# Side-chain replacements in a minibinder against an IclR family regulator

The target is a putative bacterial transcriptional regulator of the IclR family.

Target sequence: MEKKNQGIQSVEQAFDIIDFFADQKQAISLSDAAEQLEMSKSKLHKYLASLLRVGVVVQDESGNYLHGSKLLELGAKILGRTDIVQTCEPFLHALRQSSQQAAALAVWTTQGPMIVRFLDHPSPVSVNFKIGFYAPVTSSAVGRCFAANLPTSAYESLAKKELNDGSQQWHAFTESCEQIKADFVSVREEVNPVIPGAKAVAAPIFDAVGEMTASIILIGFDSAQPIEQTHLDLISSAAQDISKQLGYLTD

Starting minibinder sequence: MSREEALEKFLKKYLRYAKKELGDDAEIKVRNLYYNKIENSLDFDAEVYFKDPKGEDKMTSFLVRLRFN

A model of the two together, with the target as the first chain:
Amino acid sequence: MEKKNQGIQSVEQAFDIIDFFADQKQAISLSDAAEQLEMSKSKLHKYLASLLRVGVVVQDESGNYLHGSKLLELGAKILGRTDIVQTCEPFLHALRQSSQQAAALAVWTTQGPMIVRFLDHPSPVSVNFKIGFYAPVTSSAVGRCFAANLPTSAYESLAKKELNDGSQQWHAFTESCEQIKADFVSVREEVNPVIPGAKAVAAPIFDAVGEMTASIILIGFDSAQPIEQTHLDLISSAAQDISKQLGYLTD
Amino acid sequence: MSREEALEKFLKKYLRYAKKELGDDAEIKVRNLYYNKIENSLDFDAEVYFKDPKGEDKMTSFLVRLRFN
Repeated sequence: MEKKNQGIQSVEQAFDIIDFFADQKQAISLSDAAEQLEMSKSKLHKYLASLLRVGVVVQDESGNYLHGSKLLELGAKILGRTDIVQTCEPFLHALRQSSQQAAALAVWTTQGPMIVRFLDHPSPVSVNFKIGFYAPVTSSAVGRCFAANLPTSAYESLAKKELNDGSQQWHAFTESCEQIKADFVSVREEVNPVIPGAKAVAAPIFDAVGEMTASIILIGFDSAQPIEQTHLDLISSAAQDISKQLGYLTD
Repeated sequence: MSREEALEKFLKKYLRYAKKELGDDAEIKVRNLYYNKIENSLDFDAEVYFKDPKGEDKMTSFLVRLRFN
């Protein structure tokens, strides 16, 4: 039996180990790591030998293991090559000021939309997302914004899991995506299980090849800063300007 | 108004809203409460516990900044 087309299992295993060490805040022994990863010590030791050599893990004076600088170096190179956060930064500041709302930036990941920038607005009450927060696909303004503009295959599994495979809920969700696609802006529905009482609007950012690469978001908290039509106009204009700067041609 | 009174007012108002949106079983807990001198605010994590339509326990958490001006 030949299974040569199924990839390389040791590479997949190495990334499981890398993810494990990325989550550790303190150095951990070989024995404890092996137990938590459900691996033999001898097998894990072989992986660690390679990960030490390339700088993904390091050992302290006690021989315990922690993540090394390689992951930070790779992340920094990737962030330094993508303009999205840098390109959006001045627009987020301007949008926050002109709208008097909190402004955020999200990117699409295999786990759905992830907040990568958040600018709070000083108001009597403010609500903040932490960097790395994942918004739901089907019930958030940003999630629906991505779903309206990405291929179904990108979000279908996540969305159906959120809806517990409900066919009526699926049809309602896809109808809302069609409306968002037509409007070029996504507005949160009244019921919001992420932050009850918050309103959000999101608008898509397109790159030079016409693919949605990010979303900007305005977030208001009910009685402090309501979301109004002028906020929809501001965020849509900002998204168009960012897309233009990324090379997206709308004419 | 004292900091404690401001927090209690916020929690009372928000809990009423959360119960309207999420059901009468909704509860709220405050975590990591501290006074932020730079913002002149109480900062805390709000943890909202509720049941989804299937009756399963759920929790959402977000950072609140309650400013005094």

All structures and outcomes described here are model predictions, not experimental results.

## E21F and F62H

With E21F in the binder's first helix and F62H in its fourth strand, predicted affinity improves greatly over the starting design. F21 keeps the contact with target P196 and adds E190 and V191. H62 still lies against target V127 and I195, but also reaches F129 and F133 and hydrogen bonds to the V194 backbone, which a phenylalanine ring cannot do.

Elsewhere, binder F10, K13 and Y17 gain contacts, while Y14 and T60 lose hydrogen bonds and L22 leaves target P196. Neither replacement can be credited alone. Both are carried forward into the reference, the best design so far.

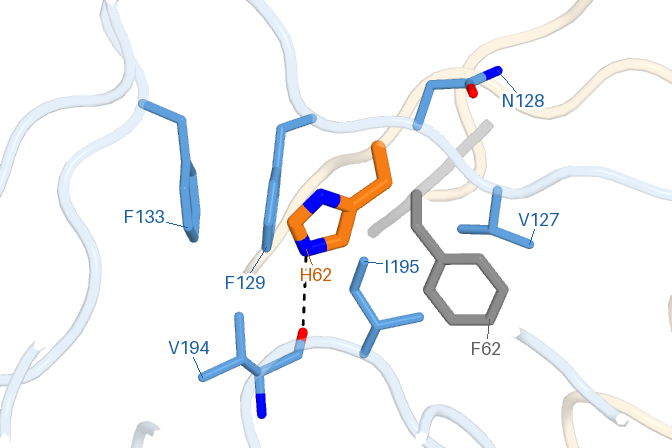
F62H, with the old side chain in gray, the new one in orange and target residues, including V127, F129, F133 and V194, in blue. Throughout, dashed lines are the polar contacts of just the one model drawn; the discussion ignores those that don't recur across predictions.

## T60M

T60M appears neutral for predicted binding. On the fourth strand, threonine only grazes target V194, whereas the longer methionine rests against it. The added nonpolar contact seems to count for little, and the reference is unchanged.

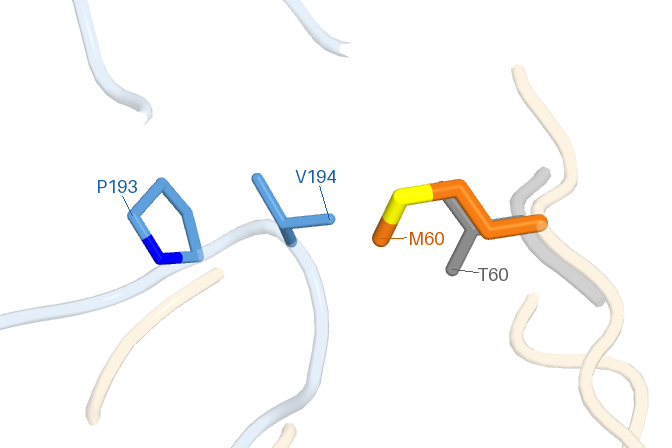
T60M beside target P193 and V194.

## F10A, F21L and K54V

The variant combining F10A, F21L and K54V is modelled as a far worse binder than the reference. In the first helix, F10 lies against a hydrophobic patch formed by target V125, V127 and F221, but alanine makes no lasting contact. L21 keeps only target P196, and V54, in a loop, touches target N164 as lysine does. Binder K13 also loses its salt bridge to target D222. Removing the F10 ring is a plausible cause, although this variant does not isolate it.

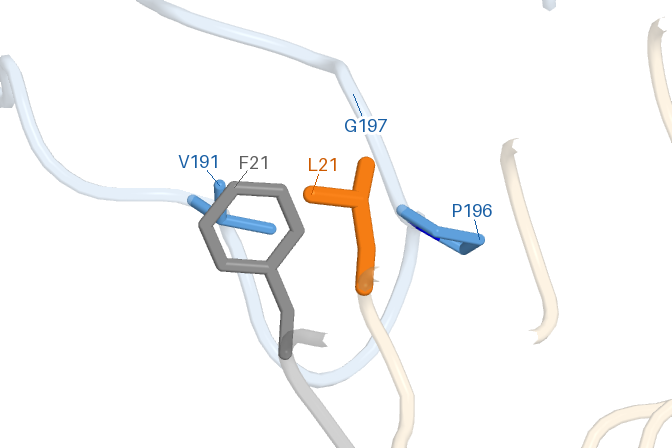
F21L near target V191, P196 and G197, with the old binder superimposed on the new pose.

## Y14L

Y14L is predicted to weaken binding greatly. In the reference, this first-helix tyrosine contacts target P196 and F221, both good partners for an aromatic ring. The leucine variant cannot be placed reliably on the target, so its contacts offer no explanation.

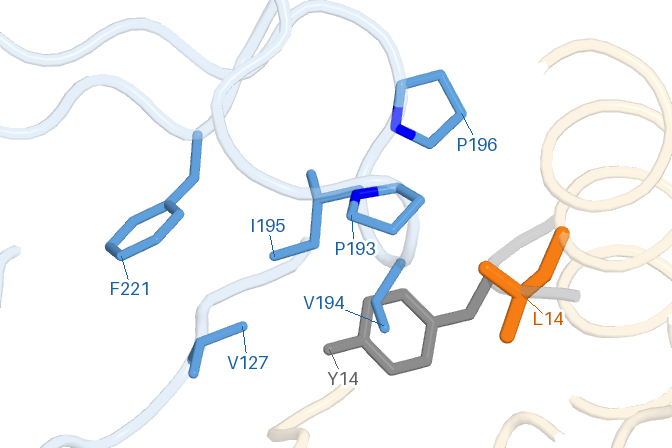
Y14L with target residues including V127, P196 and F221.

## F10K

Carrying F10K, the binder is expected to be much weaker than the reference. Lysine holds none of the ring's contacts with target V125, V127 and F221. Binder Y14 shifts from target P196 to V125, and K13 loses target D222, just as in the variant containing F10A. This single replacement suggests that the patch needs a large nonpolar partner, which may also position the rest of the helix.

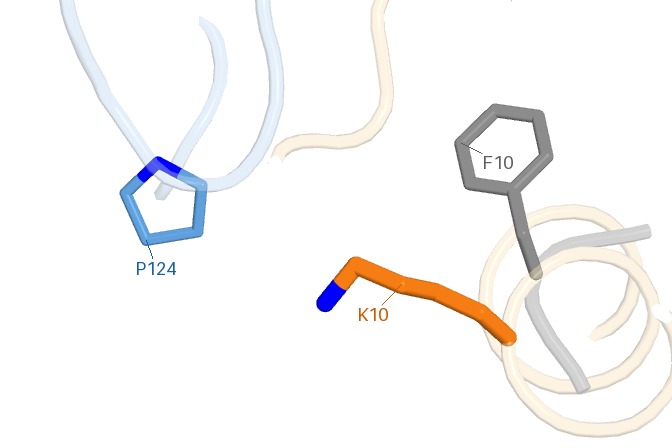
F10K near target P124, with the old binder superimposed on the new pose.

## F21D

With F21D, the modelled complex is more tightly bound. Aspartate gives up target E190 and P196, keeps V191, and adds a contact with N192 and a hydrogen bond to the G197 backbone. This target loop apparently has no need of a large hydrophobic group, and a shorter side chain may fit it more easily. The variant becomes the reference.

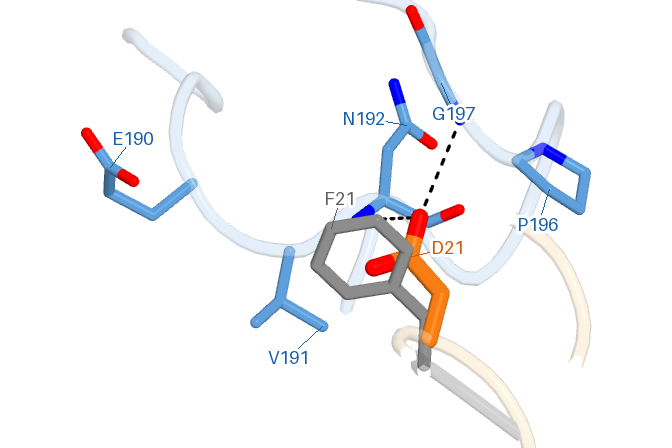
F21D among target E190, V191, N192, P196 and G197.

## F10T and D21V

Predicted affinity falls far below that of the reference with F10T and D21V. T10 has no stable hold on the hydrophobic patch. V21 touches target V191 but loses N192 and the hydrogen bond to G197, while binder Y17 parts from target F221 and D222. Either replacement may contribute, though the result agrees with the earlier losses of F10.

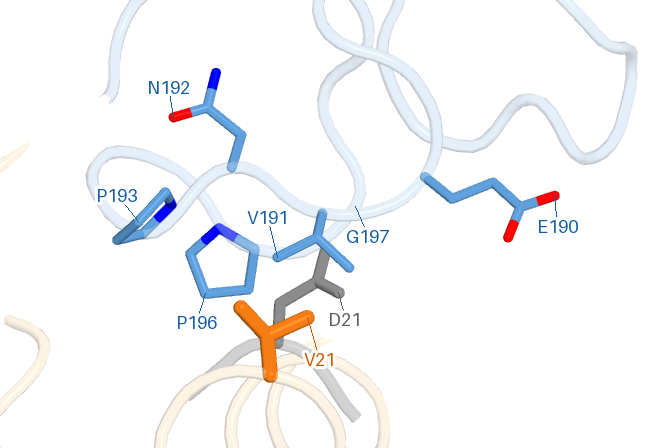
D21V with target residues including V191, N192 and G197.

## K54Q and R67L

Together, K54Q and R67L appear to hurt predicted binding. Q54 keeps target N164 and adds a hydrogen bond to the K161 backbone. On the fourth strand, R67 forms a salt bridge with target D120, hydrogen bonds to S126 and the S123 backbone, and lies along P122 and P124. Leucine retains only the packing and backbone hydrogen bond with P124. The lost polar network probably outweighs anything glutamine adds, and neither replacement is kept.

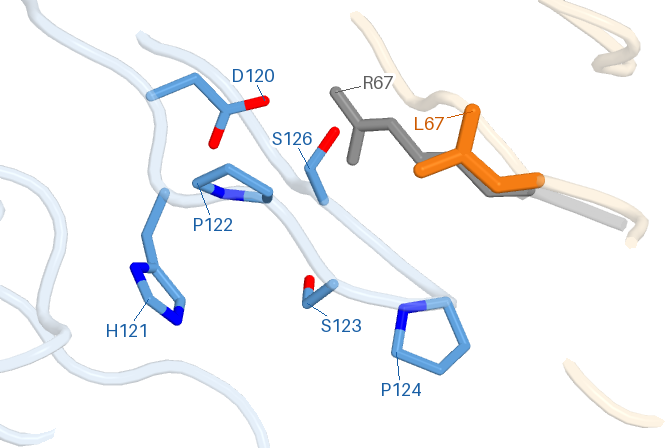
R67L with target residues including D120, S123, P124 and S126.

## Y14L in the D21 background

The Y14L variant, now made from the reference containing D21, is predicted to be a far worse binder. Leucine keeps target F221 but not P196, and binder V64 loses target V127. Hydrophobic character alone thus seems insufficient here, perhaps because it takes the longer, flat tyrosine to span both P196 and F221.

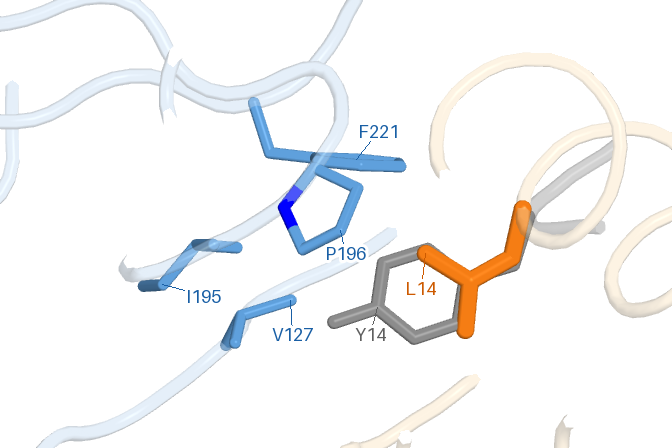
Y14L beside target V127, I195, P196 and F221.

## D21M and H62W

D21M with H62W greatly weakens computed binding. Methionine loses the aspartate's contacts and only brushes target E190. Tryptophan keeps target V127, F129 and F133 and reaches N192, but gives up I195 and the hydrogen bond to V194. Binder F10, K13 and Y17 also lose contacts. The added bulk may displace the helix, though the two replacements cannot be judged separately.

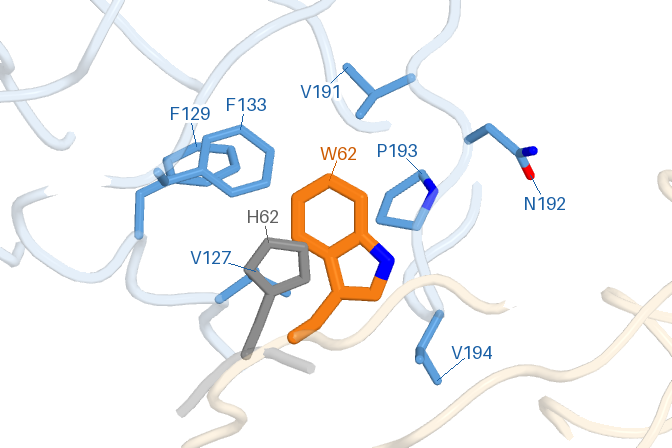
H62W with target residues including V127, F129, F133, N192 and V194.

## D21A, T60M and L66I

Carrying D21A, T60M and L66I, the binder is expected to be stronger than the reference. Alanine trades the aspartate's contacts, including its hydrogen bond, for packing against target P193. M60 engages target V194 and P196, where threonine only skims F133 and V194. Further along that strand, L66 rests on target V125, whereas I66 has only marginal contact with P124 and V125.

Closer nonpolar packing on the proline-containing target loop may explain the gain, but T60M alone is neutral in an earlier background, and no single replacement can be credited. All three enter the new reference.

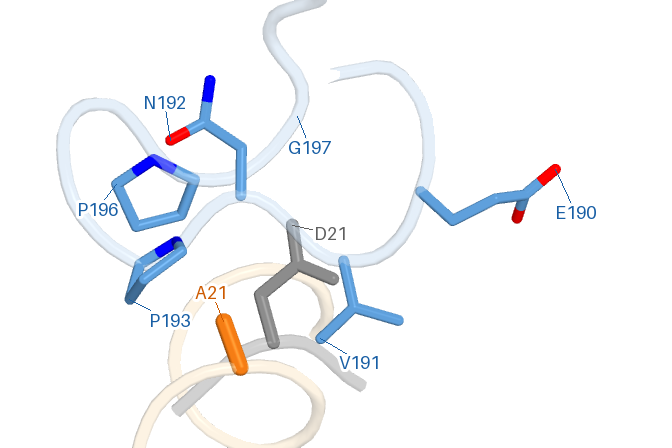
D21A with target residues including V191, N192, P193 and G197.

## K13Y, V64N and R67H

With K13Y, V64N and R67H, the complex is predicted to be far more loosely bound. In the reference, K13 and R67 form salt bridges with target D222 and D120, respectively, and V64 sits against target V127. The variant has no dependable bound arrangement, so any cost of removing the charges or placing an amide against V127 remains conjecture.

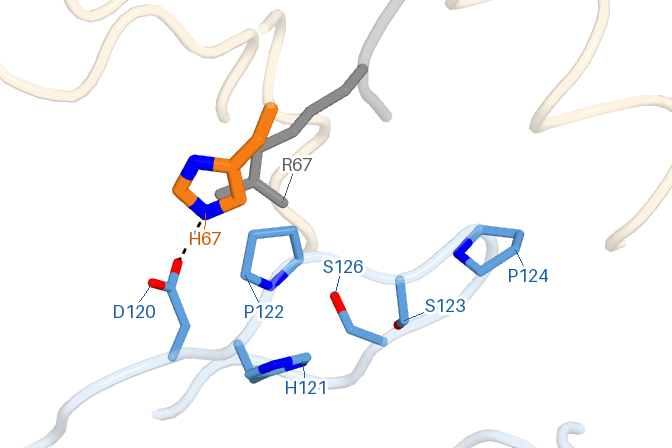
R67H with target residues including D120, P122, P124 and S126.

## Y17S and D45Y

Predicted affinity is greatly diminished by Y17S and D45Y. From the first helix, Y17 covers target P196, G197, F221 and D222 and hydrogen bonds to D222, while serine reaches only P196. On the third strand, Y45 touches target K130 but cannot reproduce the aspartate's salt bridges to target K25 and K130. Binder S61 also loses its hydrogen bond to K130. Lost packing and lost charge pairing could each contribute.

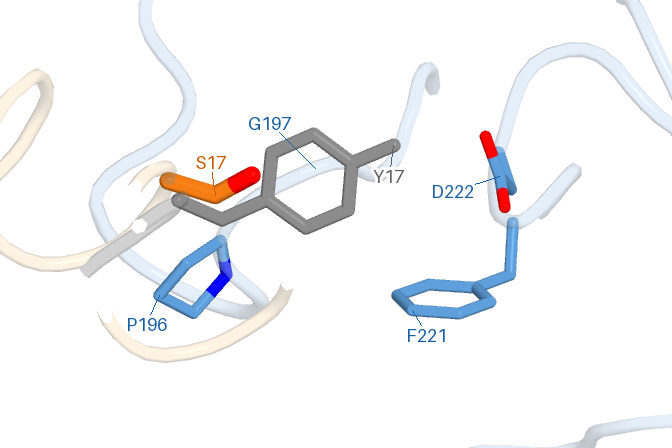
Y17S beside target P196, G197, F221 and D222.

## R67F

R67F appears to hurt predicted binding severely. Phenylalanine preserves the packing against target P122 and P124 and the backbone hydrogen bond, but none of the polar side-chain contacts with D120, S123 and S126. Binder R65 takes up a salt bridge with D120, evidently without compensating. The value of R67 therefore seems to lie largely in its charged, hydrogen-bonding tip.

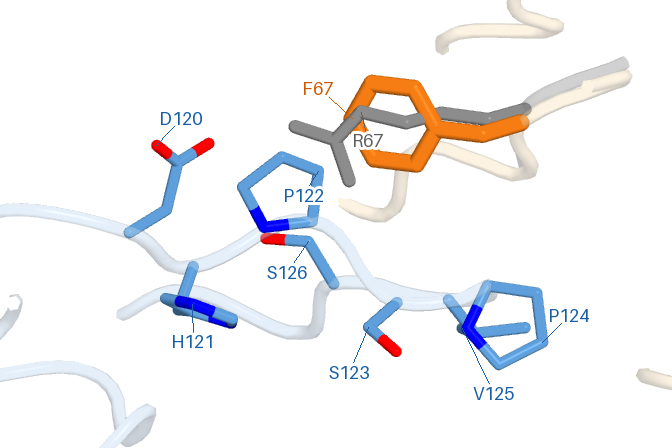
R67F with target residues including D120, P122, P124 and S126.

## R67P

The R67P variant is modelled as a much worse binder than the reference. Proline retains only packing against target P124. It lacks an amide hydrogen, which probably explains why the backbone hydrogen bond disappears along with the side-chain network. Further away, binder D45 loses target K25, and H62 loses target F129 and F133.

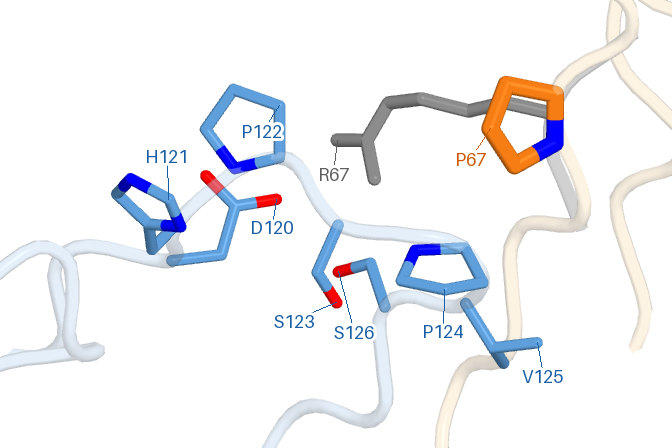
R67P with target residues including D120, P124, V125 and S126.

## K54L and V64L

K54L with V64L is predicted to weaken binding sharply. L54 still touches target N164, and L64 keeps target V127 while adding F221. However, binder F10 loses V127, and Y17 loses its packing against F221 and D222. The larger leucine at position 64 may crowd the helix away from the patch they share, although an effect of removing the K54 charge cannot be excluded.

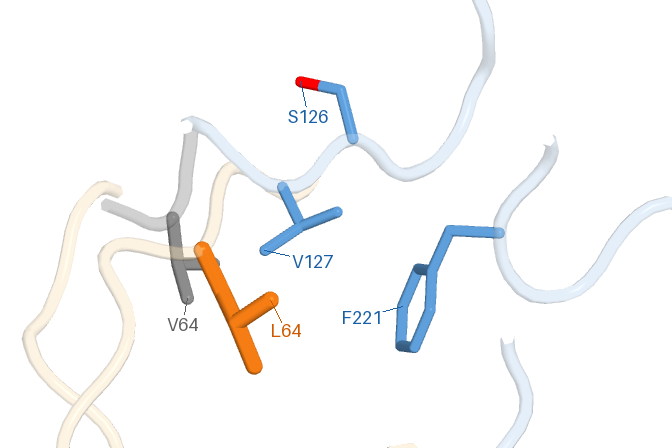
V64L beside target S126, V127 and F221.

## A21N, K54Y and R67I

Carrying A21N, K54Y and R67I, the binder is expected to be far weaker than the reference. Its placement is too uncertain to show what becomes of the contacts of A21 with target P193 or K54 with target N164. Isoleucine cannot supply the arginine's polar network, in keeping with the other replacements of R67, but the cause is not isolated.

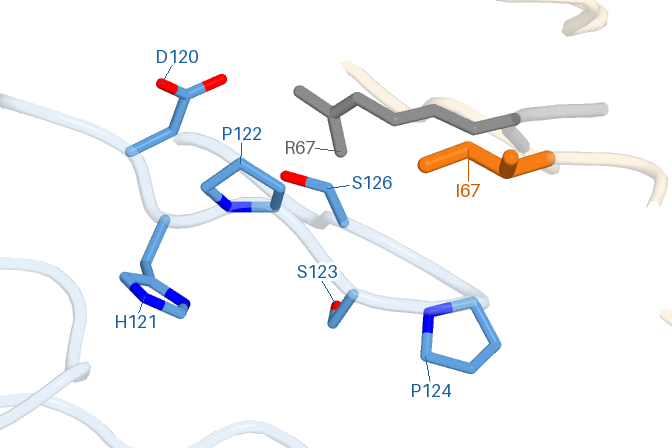
R67I with target residues including D120, S123, P124 and S126.

## The design with E21A, T60M, F62H and L66I

The best design overall is the reference established by D21A, T60M and L66I, which also retains F62H. It is predicted to bind far better than the start, and its interface is modelled with confidence.

Final sequence: MSREEALEKFLKKYLRYAKKALGDDAEIKVRNLYYNKIENSLDFDAEVYFKDPKGEDKMMSHLVRIRFN

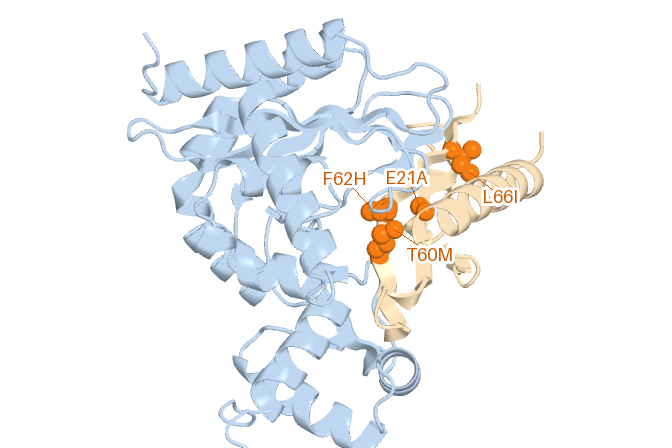
The whole final complex, with the target in pale blue, the binder in pale orange and side chains that differ from the start as orange spheres.

The predictions favor a binder whose first helix presents an aromatic face: F10 against target V125, V127 and F221, and Y14 and Y17 across target P196 and F221. Beside it, the fourth strand pairs its backbone at positions 63, 65 and 67 with target N128, S126 and P124. Arginine is preferred at 67, where it links target D120, S123 and S126. The evidence is most direct for F10, Y14 and R67, each of which is replaced on its own.

Combined replacements give more tentative support to histidine at 62, which both packs and hydrogen bonds, to a compact valine at 64, and to complementary charges, with K13 facing target D222 and D45 facing target K25 and K130. Position 21 does best with aspartate or, alongside M60 and I66, alanine. The predictions argue against shrinking the helix aromatics, putting a charge at position 10, or removing the polar tip or backbone amide hydrogen at 67. They also caution against extra bulk at 62 and 64, where new local contacts coincide with losses along the helix.